User: The target is a DUF91 domain-containing protein from a Thermoprotei archaeon.

Target sequence: MYHGLKGSKVEVDVIIREGEVVAIEAESYAEEEDVDALALKTRYLERILGKRVAKAYIVAVNISKEALKRAKELGIEAISGNTVG

Starting nanobody, numbered sequentially: EVQLVESGGGLVQPGGSLRLSCAASGFPTNNYGAAWFRQAPGKEREFVAESYGGDGAIYGASVVGRFTMSRDDSKNTVYLQMNSLRAEDTAVYYCAAETVARSGEFVDYWGQGTLVTVSS

The two are predicted to dock like this:
Amino acid sequence: MYHGLKGSKVEVDVIIREGEVVAIEAESYAEEEDVDALALKTRYLERILGKRVAKAYIVAVNISKEALKRAKELGIEAISGNTVG
Amino acid sequence: EVQLVESGGGLVQPGGSLRLSCAASGFPTNNYGAAWFRQAPGKEREFVAESYGGDGAIYGASVVGRFTMSRDDSKNTVYLQMNSLRAEDTAVYYCAAETVARSGEFVDYWGQGTLVTVSS
């Protein structure tokens, strides 16, 4: 599991499978702003790694309806125990 | 409107230090990536540093170990601390920011630049 490059403290889980990069963010409660943040973090990771992030996941105990909608808009997969709002 | 305004540039001797500031305004939230780039006369723009929230940054190979990027969200200001300056660091330094628009597209913003001259 990769957490960043030298001199970087990016808090996202990175899995590399068959040459593809997958980013995973875990939250207790995910809101729309958290989904936007993950989108920006994946672009940052692409620049660090020199590779495209093939898929990003936001994993949350609770996720707002707005965050779910935003994840769909941004192509981010949401995995949640509860949808709230 | 979104604006990035750099300040703190000037003349400094080799081995010296300088701190650049980038005042950010007009963003609807503090959810943006921030970066510094520089351009020396006659050269292409060069990546200097980039950070997205928290305590972390990545640096260009030519500046790693000498420059430190930081950010104060309470003041919407991004900083670049430049130590052990060399003549090769002479350039116009630009602040940049990246956001994600409501459309889902990534949008870049740039400041006007601040000149740093490292010279005896």

Expert: Nothing here is measured; all structures and binding effects are computed predictions.

User: What happens with phenylalanine in place of the binder's Tyr52 and glutamate in place of Gly104?

Expert: Tyr52, in CDR2, rests against target Ala37, Leu40, Lys41 and Tyr44; Gly104, in CDR3, grazes target Arg70 and Leu74. The predicted effect is strongly negative. No reliable pose emerges to show which swap is responsible.

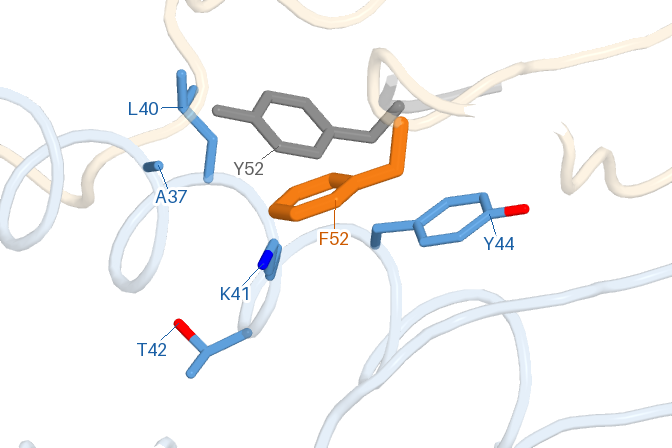
Phe52 overlaid on the earlier pose near target Leu40 and Tyr44, with the old side chain gray, the new orange and target residues blue. These views use one predicted model apiece and draw its polar contacts as dashes; a bond that most other predictions lack is treated as absent in the text.

User: And glycine in place of Ala101, with proline in place of Phe106?

Expert: Ala101's backbone hydrogen-bonds to target Arg70, and Phe106 lies against target Ala39, Leu40 and Arg43. This trial scores below the starting design. Its pose is uncertain, but losing the aromatic ring plausibly costs packing.

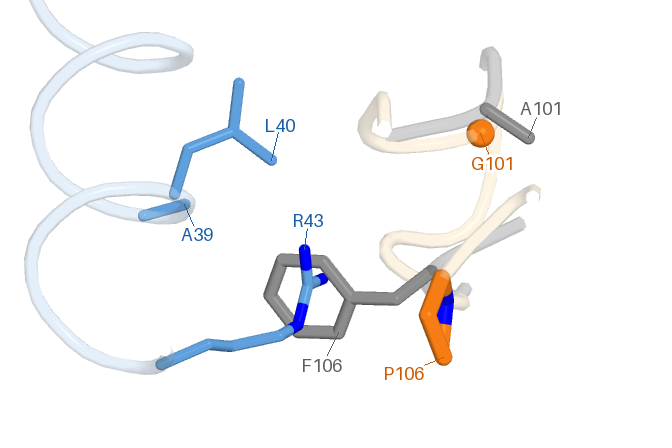
The Pro106 and Gly101 swaps, with target Ala39, Leu40 and Arg43.

User: Isoleucine in place of Gly33, and serine in place of Ala101?

Expert: Gly33, in CDR1, has no stable contact; Ala101 has that backbone bond. The modelled interface improves, making this the running best. Ile33 reaches target Leu40 and Tyr44, probably covering hydrophobic surface that glycine cannot. Ser101 keeps the bond, while binder Asn31 loses one to target Glu33's backbone.

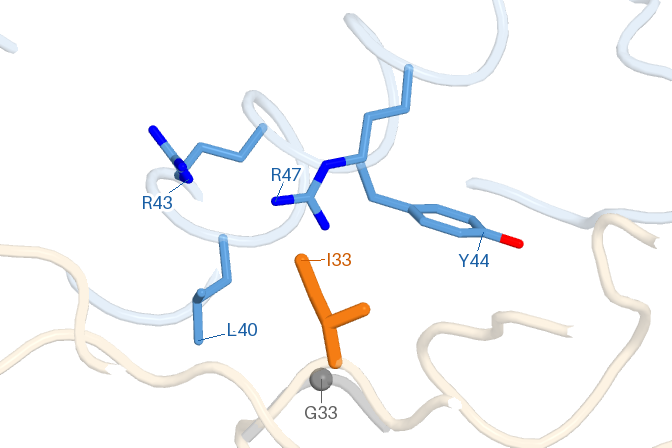
Ile33 beside target Leu40 and Tyr44.

User: What about tyrosine in place of Asn31 and tryptophan in place of Glu98?

Expert: Asn31 touches target Ala37, and Glu98 forms salt bridges with target Arg43 and Arg47. The pair is predicted to diminish binding sharply. No dependable pose remains; lost charge pairing and added bulk are both possible causes.

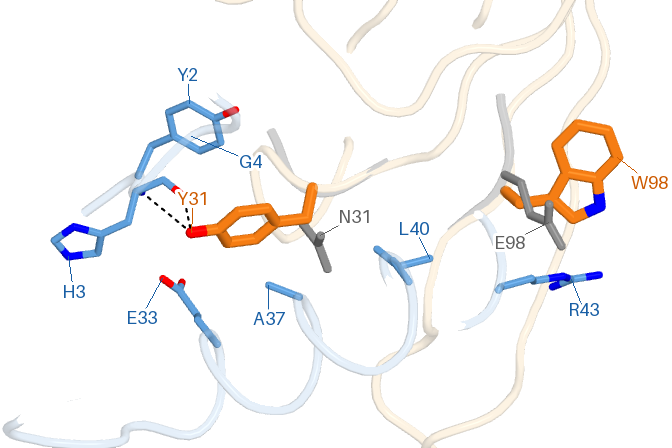
Tyr31 and Trp98, with target Glu33, Ala37 and Arg43.

User: Phenylalanine in place of Tyr52 again, now with glutamate in place of Thr99?

Expert: Tyr52 contacts target Leu40, Lys41 and Tyr44, while Thr99 only brushes Leu40. Predicted binding is essentially unchanged, so neither swap is kept. Phe52 holds those contacts and adds target Ala37, Glu99 stays peripheral, and Asn31 regains its bond. The hydroxyl seems dispensable, casting suspicion on Glu104 in the first trial, though the background differs.

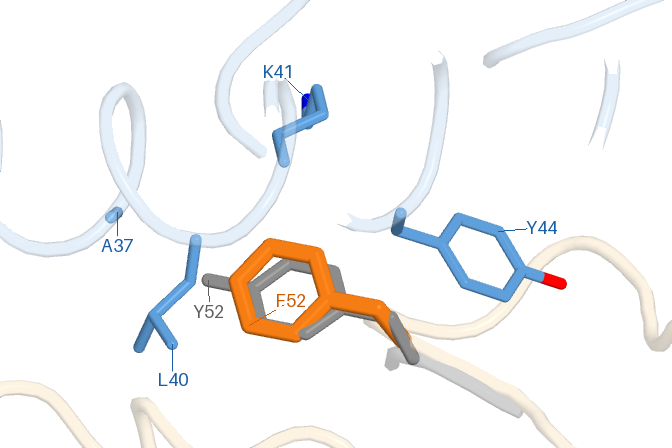
Phe52 among target Ala37, Leu40, Lys41 and Tyr44.

User: Alanine in place of Ser51, phenylalanine in place of Gly56 and threonine in place of Ser101?

Expert: Ser51 and Gly56 skim target Tyr44, Gly56 also skims Gly7, and Ser101 bonds to target Arg70. The trial scores level with the running best, which stands. Ala51 stays marginal, Phe56's backbone bonds to Tyr44, and Thr101 preserves the Arg70 bond, suggesting some tolerance at these positions.

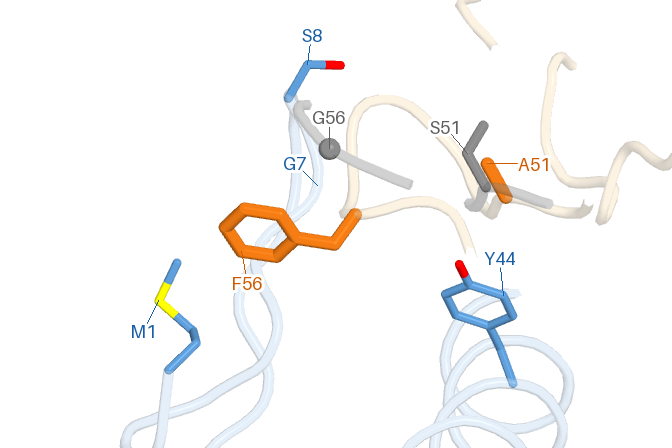
Phe56 and Ala51, with target Gly7, Ser8 and Tyr44.

User: Leucine in place of Asn31, with tyrosine in place of Glu98?

Expert: Asn31 meets target Ala37; Glu98 pairs with target Arg43 and Arg47. These swaps are expected to reduce affinity. Leu31 adds target Leu40, and Tyr98 hydrogen-bonds to Arg43, but that probably cannot repay two lost salt bridges.

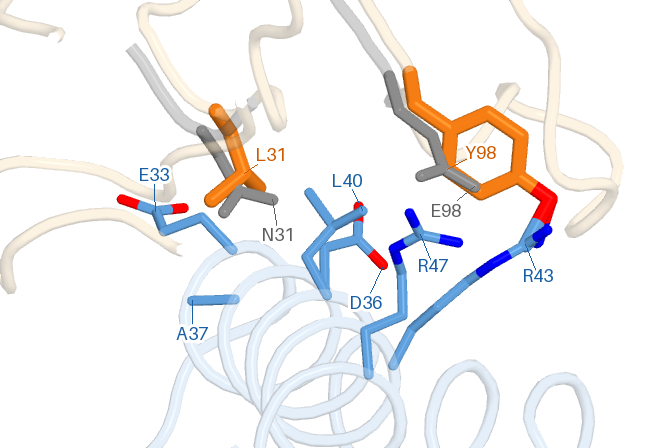
Leu31 and Tyr98, with target Ala37, Leu40, Arg43 and Arg47.

User: How about lysine in place of Thr29 and tryptophan in place of Tyr52?

Expert: Thr29 leans on target Glu33, and Tyr52 on target Leu40, Lys41 and Tyr44. The pair is predicted to boost binding greatly and becomes the running best. Trp52 keeps those contacts, adds target Lys9, Val10 and Ala37, and hydrogen-bonds to Lys9's backbone. Lys29 still touches Glu33, and Asn31's bond returns. The larger ring likely fills the site better, though lysine's charge may also help.

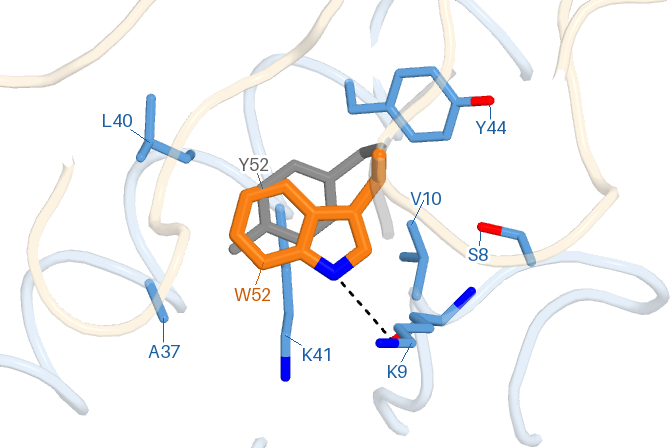
Trp52 with target Lys9, Val10, Leu40, Lys41 and Tyr44.

User: Asparagine in place of Pro28, tryptophan in place of Glu50 and tyrosine in place of Arg102?

Expert: Pro28 grazes target Glu33. Glu50 touches target Tyr44 and pairs with Arg47; Arg102 pairs with target Glu32 and bonds to Arg70 through its backbone. The modelled interface deteriorates badly. Asn28 bonds to Glu33 and Tyr102 keeps the backbone bond, but Trp50 merely touches Arg47. Losing both salt bridges and the Tyr44 contact may explain it.

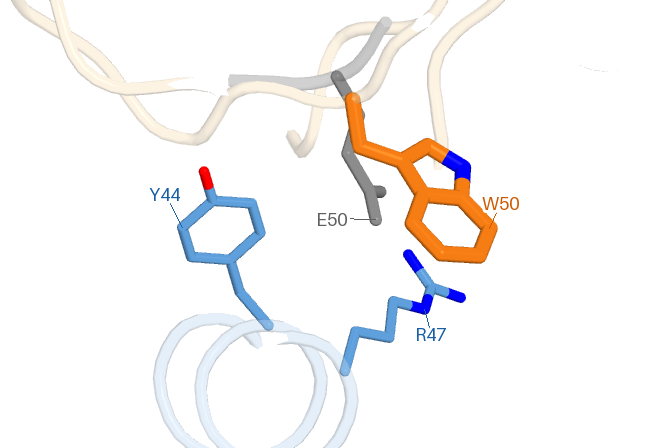
Trp50 with target Tyr44 and Arg47.

User: Asparagine in place of Ser103, and proline in place of Phe106?

Expert: Ser103 hardly reaches target Arg70; Phe106 covers target Ala39, Leu40 and Arg43. The predicted effect is negative. Asn103 stays marginal and Pro106 retains only Arg43, so lost hydrophobic packing is the likely cost.

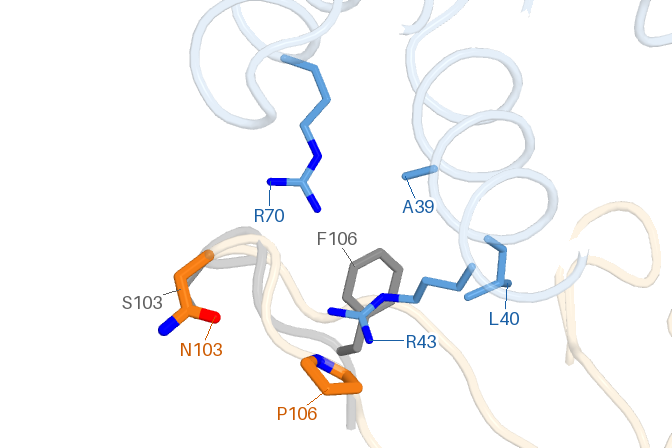
Pro106 and Asn103, with target Ala39, Leu40, Arg43 and Arg70.

User: Phenylalanine in place of Tyr32, and asparagine in place of Gly56?

Expert: Tyr32 brushes target Leu40, and Gly56 shares a backbone hydrogen bond with target Gly7. Expected affinity holds steady, and neither swap carries forward. Phe32 remains peripheral, while Asn56 touches target Ser8 and bonds to Tyr44 instead, apparently an even trade.

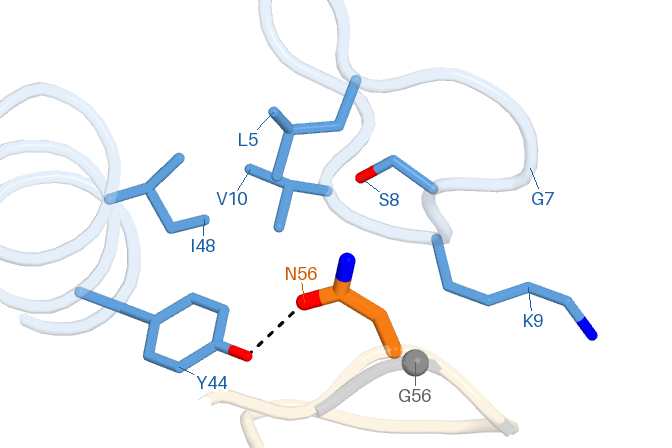
Asn56 near target Gly7, Ser8 and Tyr44.

User: Lysine in place of Arg102, with aspartate in place of Gly104?

Expert: Arg102 engages target Glu32 and Arg70; Gly104 skims Arg70 and Leu74. This scores far below the running best. Lys102 sits near Arg70's like charge, Asp104 finds no stable partner, Ser101 loses its bond, and Phe106 leaves target Ala39 and Leu40. Charge repulsion may be unsettling CDR3.

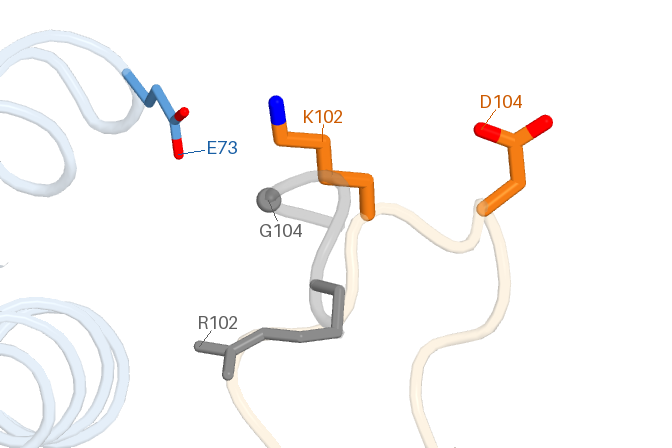
Lys102 and Asp104 near target Glu73, with the old binder overlaid on the new pose.

User: Glutamate in place of Ile33, valine in place of Trp52 and valine in place of Ala57?

Expert: Ile33 and Trp52 both cover target Leu40 and Tyr44, Trp52 reaches several neighbors too, and Ala57 grazes Tyr44. The swaps are expected to reduce affinity severely. No trustworthy pose results, but charging one hydrophobic contact and shrinking another could undo the central packing.

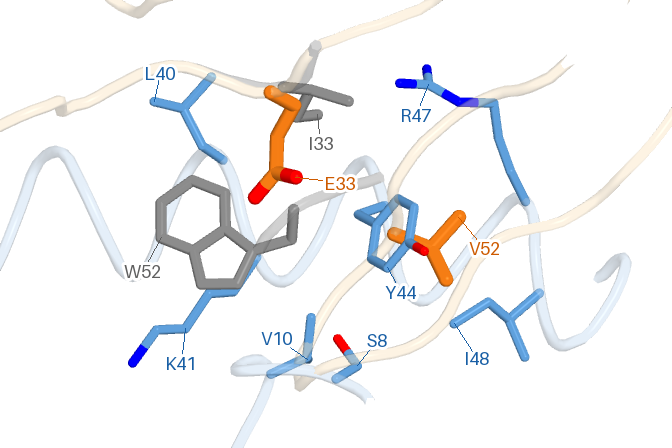
Val52 and Glu33 overlaid on the earlier pose, near target Leu40 and Tyr44.

User: Phenylalanine in place of Ser101, and threonine in place of Phe106?

Expert: Ser101 bonds to target Arg70; Phe106 rests on target Ala39, Leu40 and Arg43. Predicted binding falls steeply. Phe101 keeps the backbone bond, but Thr106 holds only Arg43, and binder Val100 loses target Asp36. Threonine is probably too small, and Phe101's bulk may contribute.

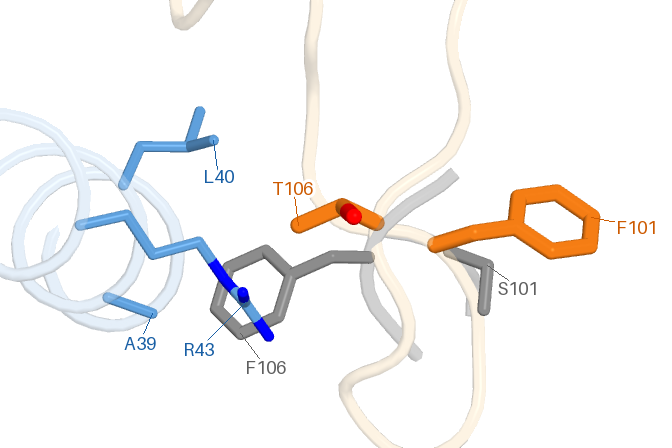
Thr106 and Phe101, with target Ala39, Leu40 and Arg43.

User: Threonine in place of Ser51, proline in place of Arg102 and serine in place of Gly104?

Expert: Ser51 skims target Tyr44, Arg102 engages target Glu32 and Arg70, and Gly104 brushes Arg70 and Leu74. The trio is expected to enhance affinity and becomes the running best. Ser104 hydrogen-bonds to target Arg70 and Glu73 and touches Leu74; a neutral hydroxyl plausibly suits this mixed-charge spot better than an acid. Thr51 stays marginal. Pro102 keeps the backbone bond and may stiffen the loop, and the Glu32 salt bridge appears expendable.

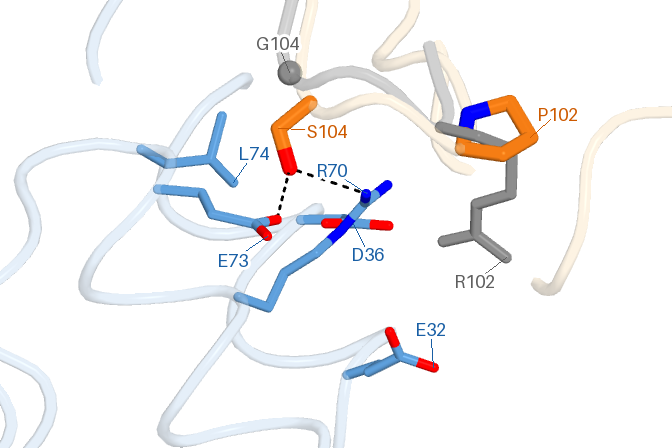
Ser104 and Pro102, with target Glu32, Arg70, Glu73 and Leu74.

User: Glutamate in place of both Ile33 and Tyr59, with lysine in place of Ser103?

Expert: Ile33 lies against target Leu40 and Tyr44, Tyr59 has no lasting contact, and Ser103 grazes target Arg70. The modelled interface deteriorates greatly. The pose shifts, and the binder's Glu33 pairs with target Arg47 but abandons Leu40; the other swaps add no contacts. Hydrophobic cover seems worth more here than another salt bridge.

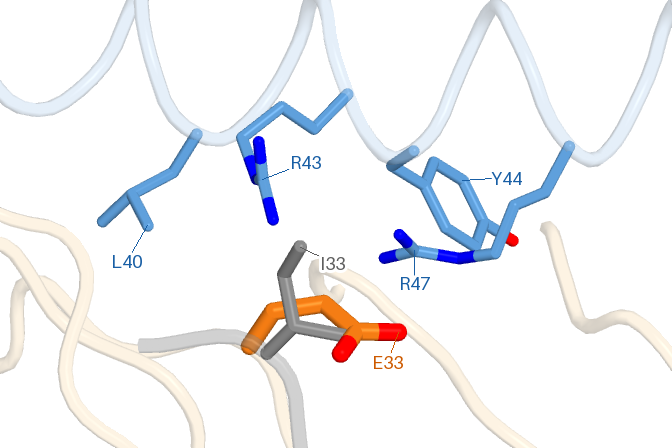
Binder Glu33 with target Leu40, Tyr44 and Arg47.

User: Glutamine in place of Glu98, and leucine in place of Phe106?

Expert: Glu98 bridges target Arg43 and Arg47; Phe106 covers target Ala39, Leu40 and Arg43. The predicted effect is heavily negative. Gln98 only hydrogen-bonds to Arg47 and Leu106 only touches Arg43, although Trp52 gains contact with target Lys9 and Val10. Both the charge and the ring probably matter, but this trial cannot separate them.

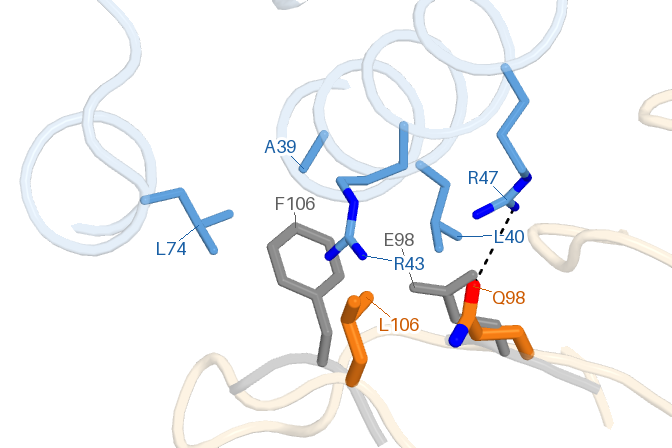
Leu106 and Gln98, with target Ala39, Leu40, Arg43 and Arg47.

User: Aspartate in place of Lys29, and isoleucine in place of Thr51?

Expert: Lys29 touches target Glu33, and Thr51 skims target Tyr44. The pair is predicted to diminish binding. Ile51 stays marginal, and Asp29 puts a negative charge beside Glu33, likely outweighing new backbone bonds from binder Glu50 and Gly56 to Tyr44.

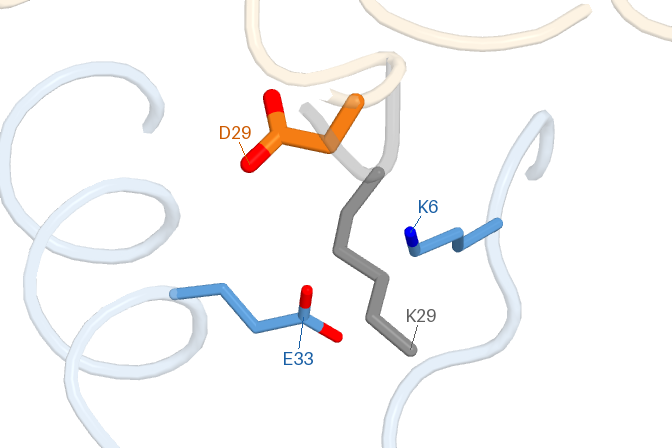
Asp29 with target Lys6 and Glu33.

User: Which design comes out best overall?

Expert: The one combining Lys29, Ile33, Thr51, Trp52, Ser101, Pro102 and Ser104. It scores far above the start, with a confidently predicted interface.

Final sequence: EVQLVESGGGLVQPGGSLRLSCAASGFPKNNYIAAWFRQAPGKEREFVAETWGGDGAIYGASVVGRFTMSRDDSKNTVYLQMNSLRAEDTAVYYCAAETVSPSSEFVDYWGQGTLVTVSS

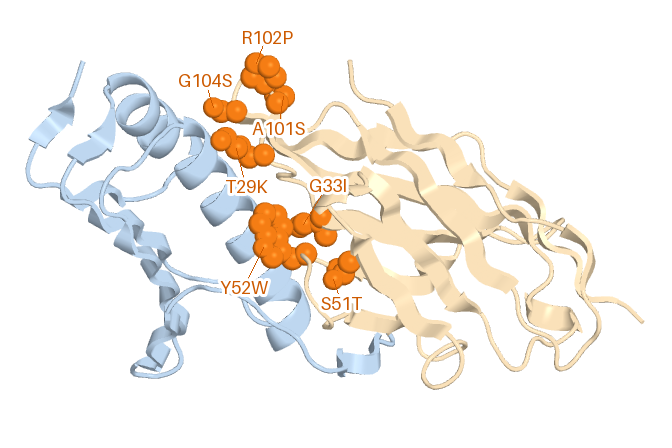
The final complex, target pale blue and binder pale orange, with side chains that differ from the start as orange spheres.

User: So what does this target want?

Expert: The predictions favor hydrophobic cover over the target's helical face around Leu40 and Tyr44: isoleucine at binder position 33 and large aromatics at 52 and 106, supported by Ile58 and Val100. They favor glutamates at binder 50, facing target Arg47, and 98, facing Arg43 and Arg47. At target Arg70 they favor backbone bonds from binder 101 and 102, plus a small, neutral hydrogen-bonding side chain at 104.

They disfavor acids at binder 29, 33 and 104, small side chains at 52 and 106, and losing either glutamate. Every trial combines swaps, so each preference is an inference.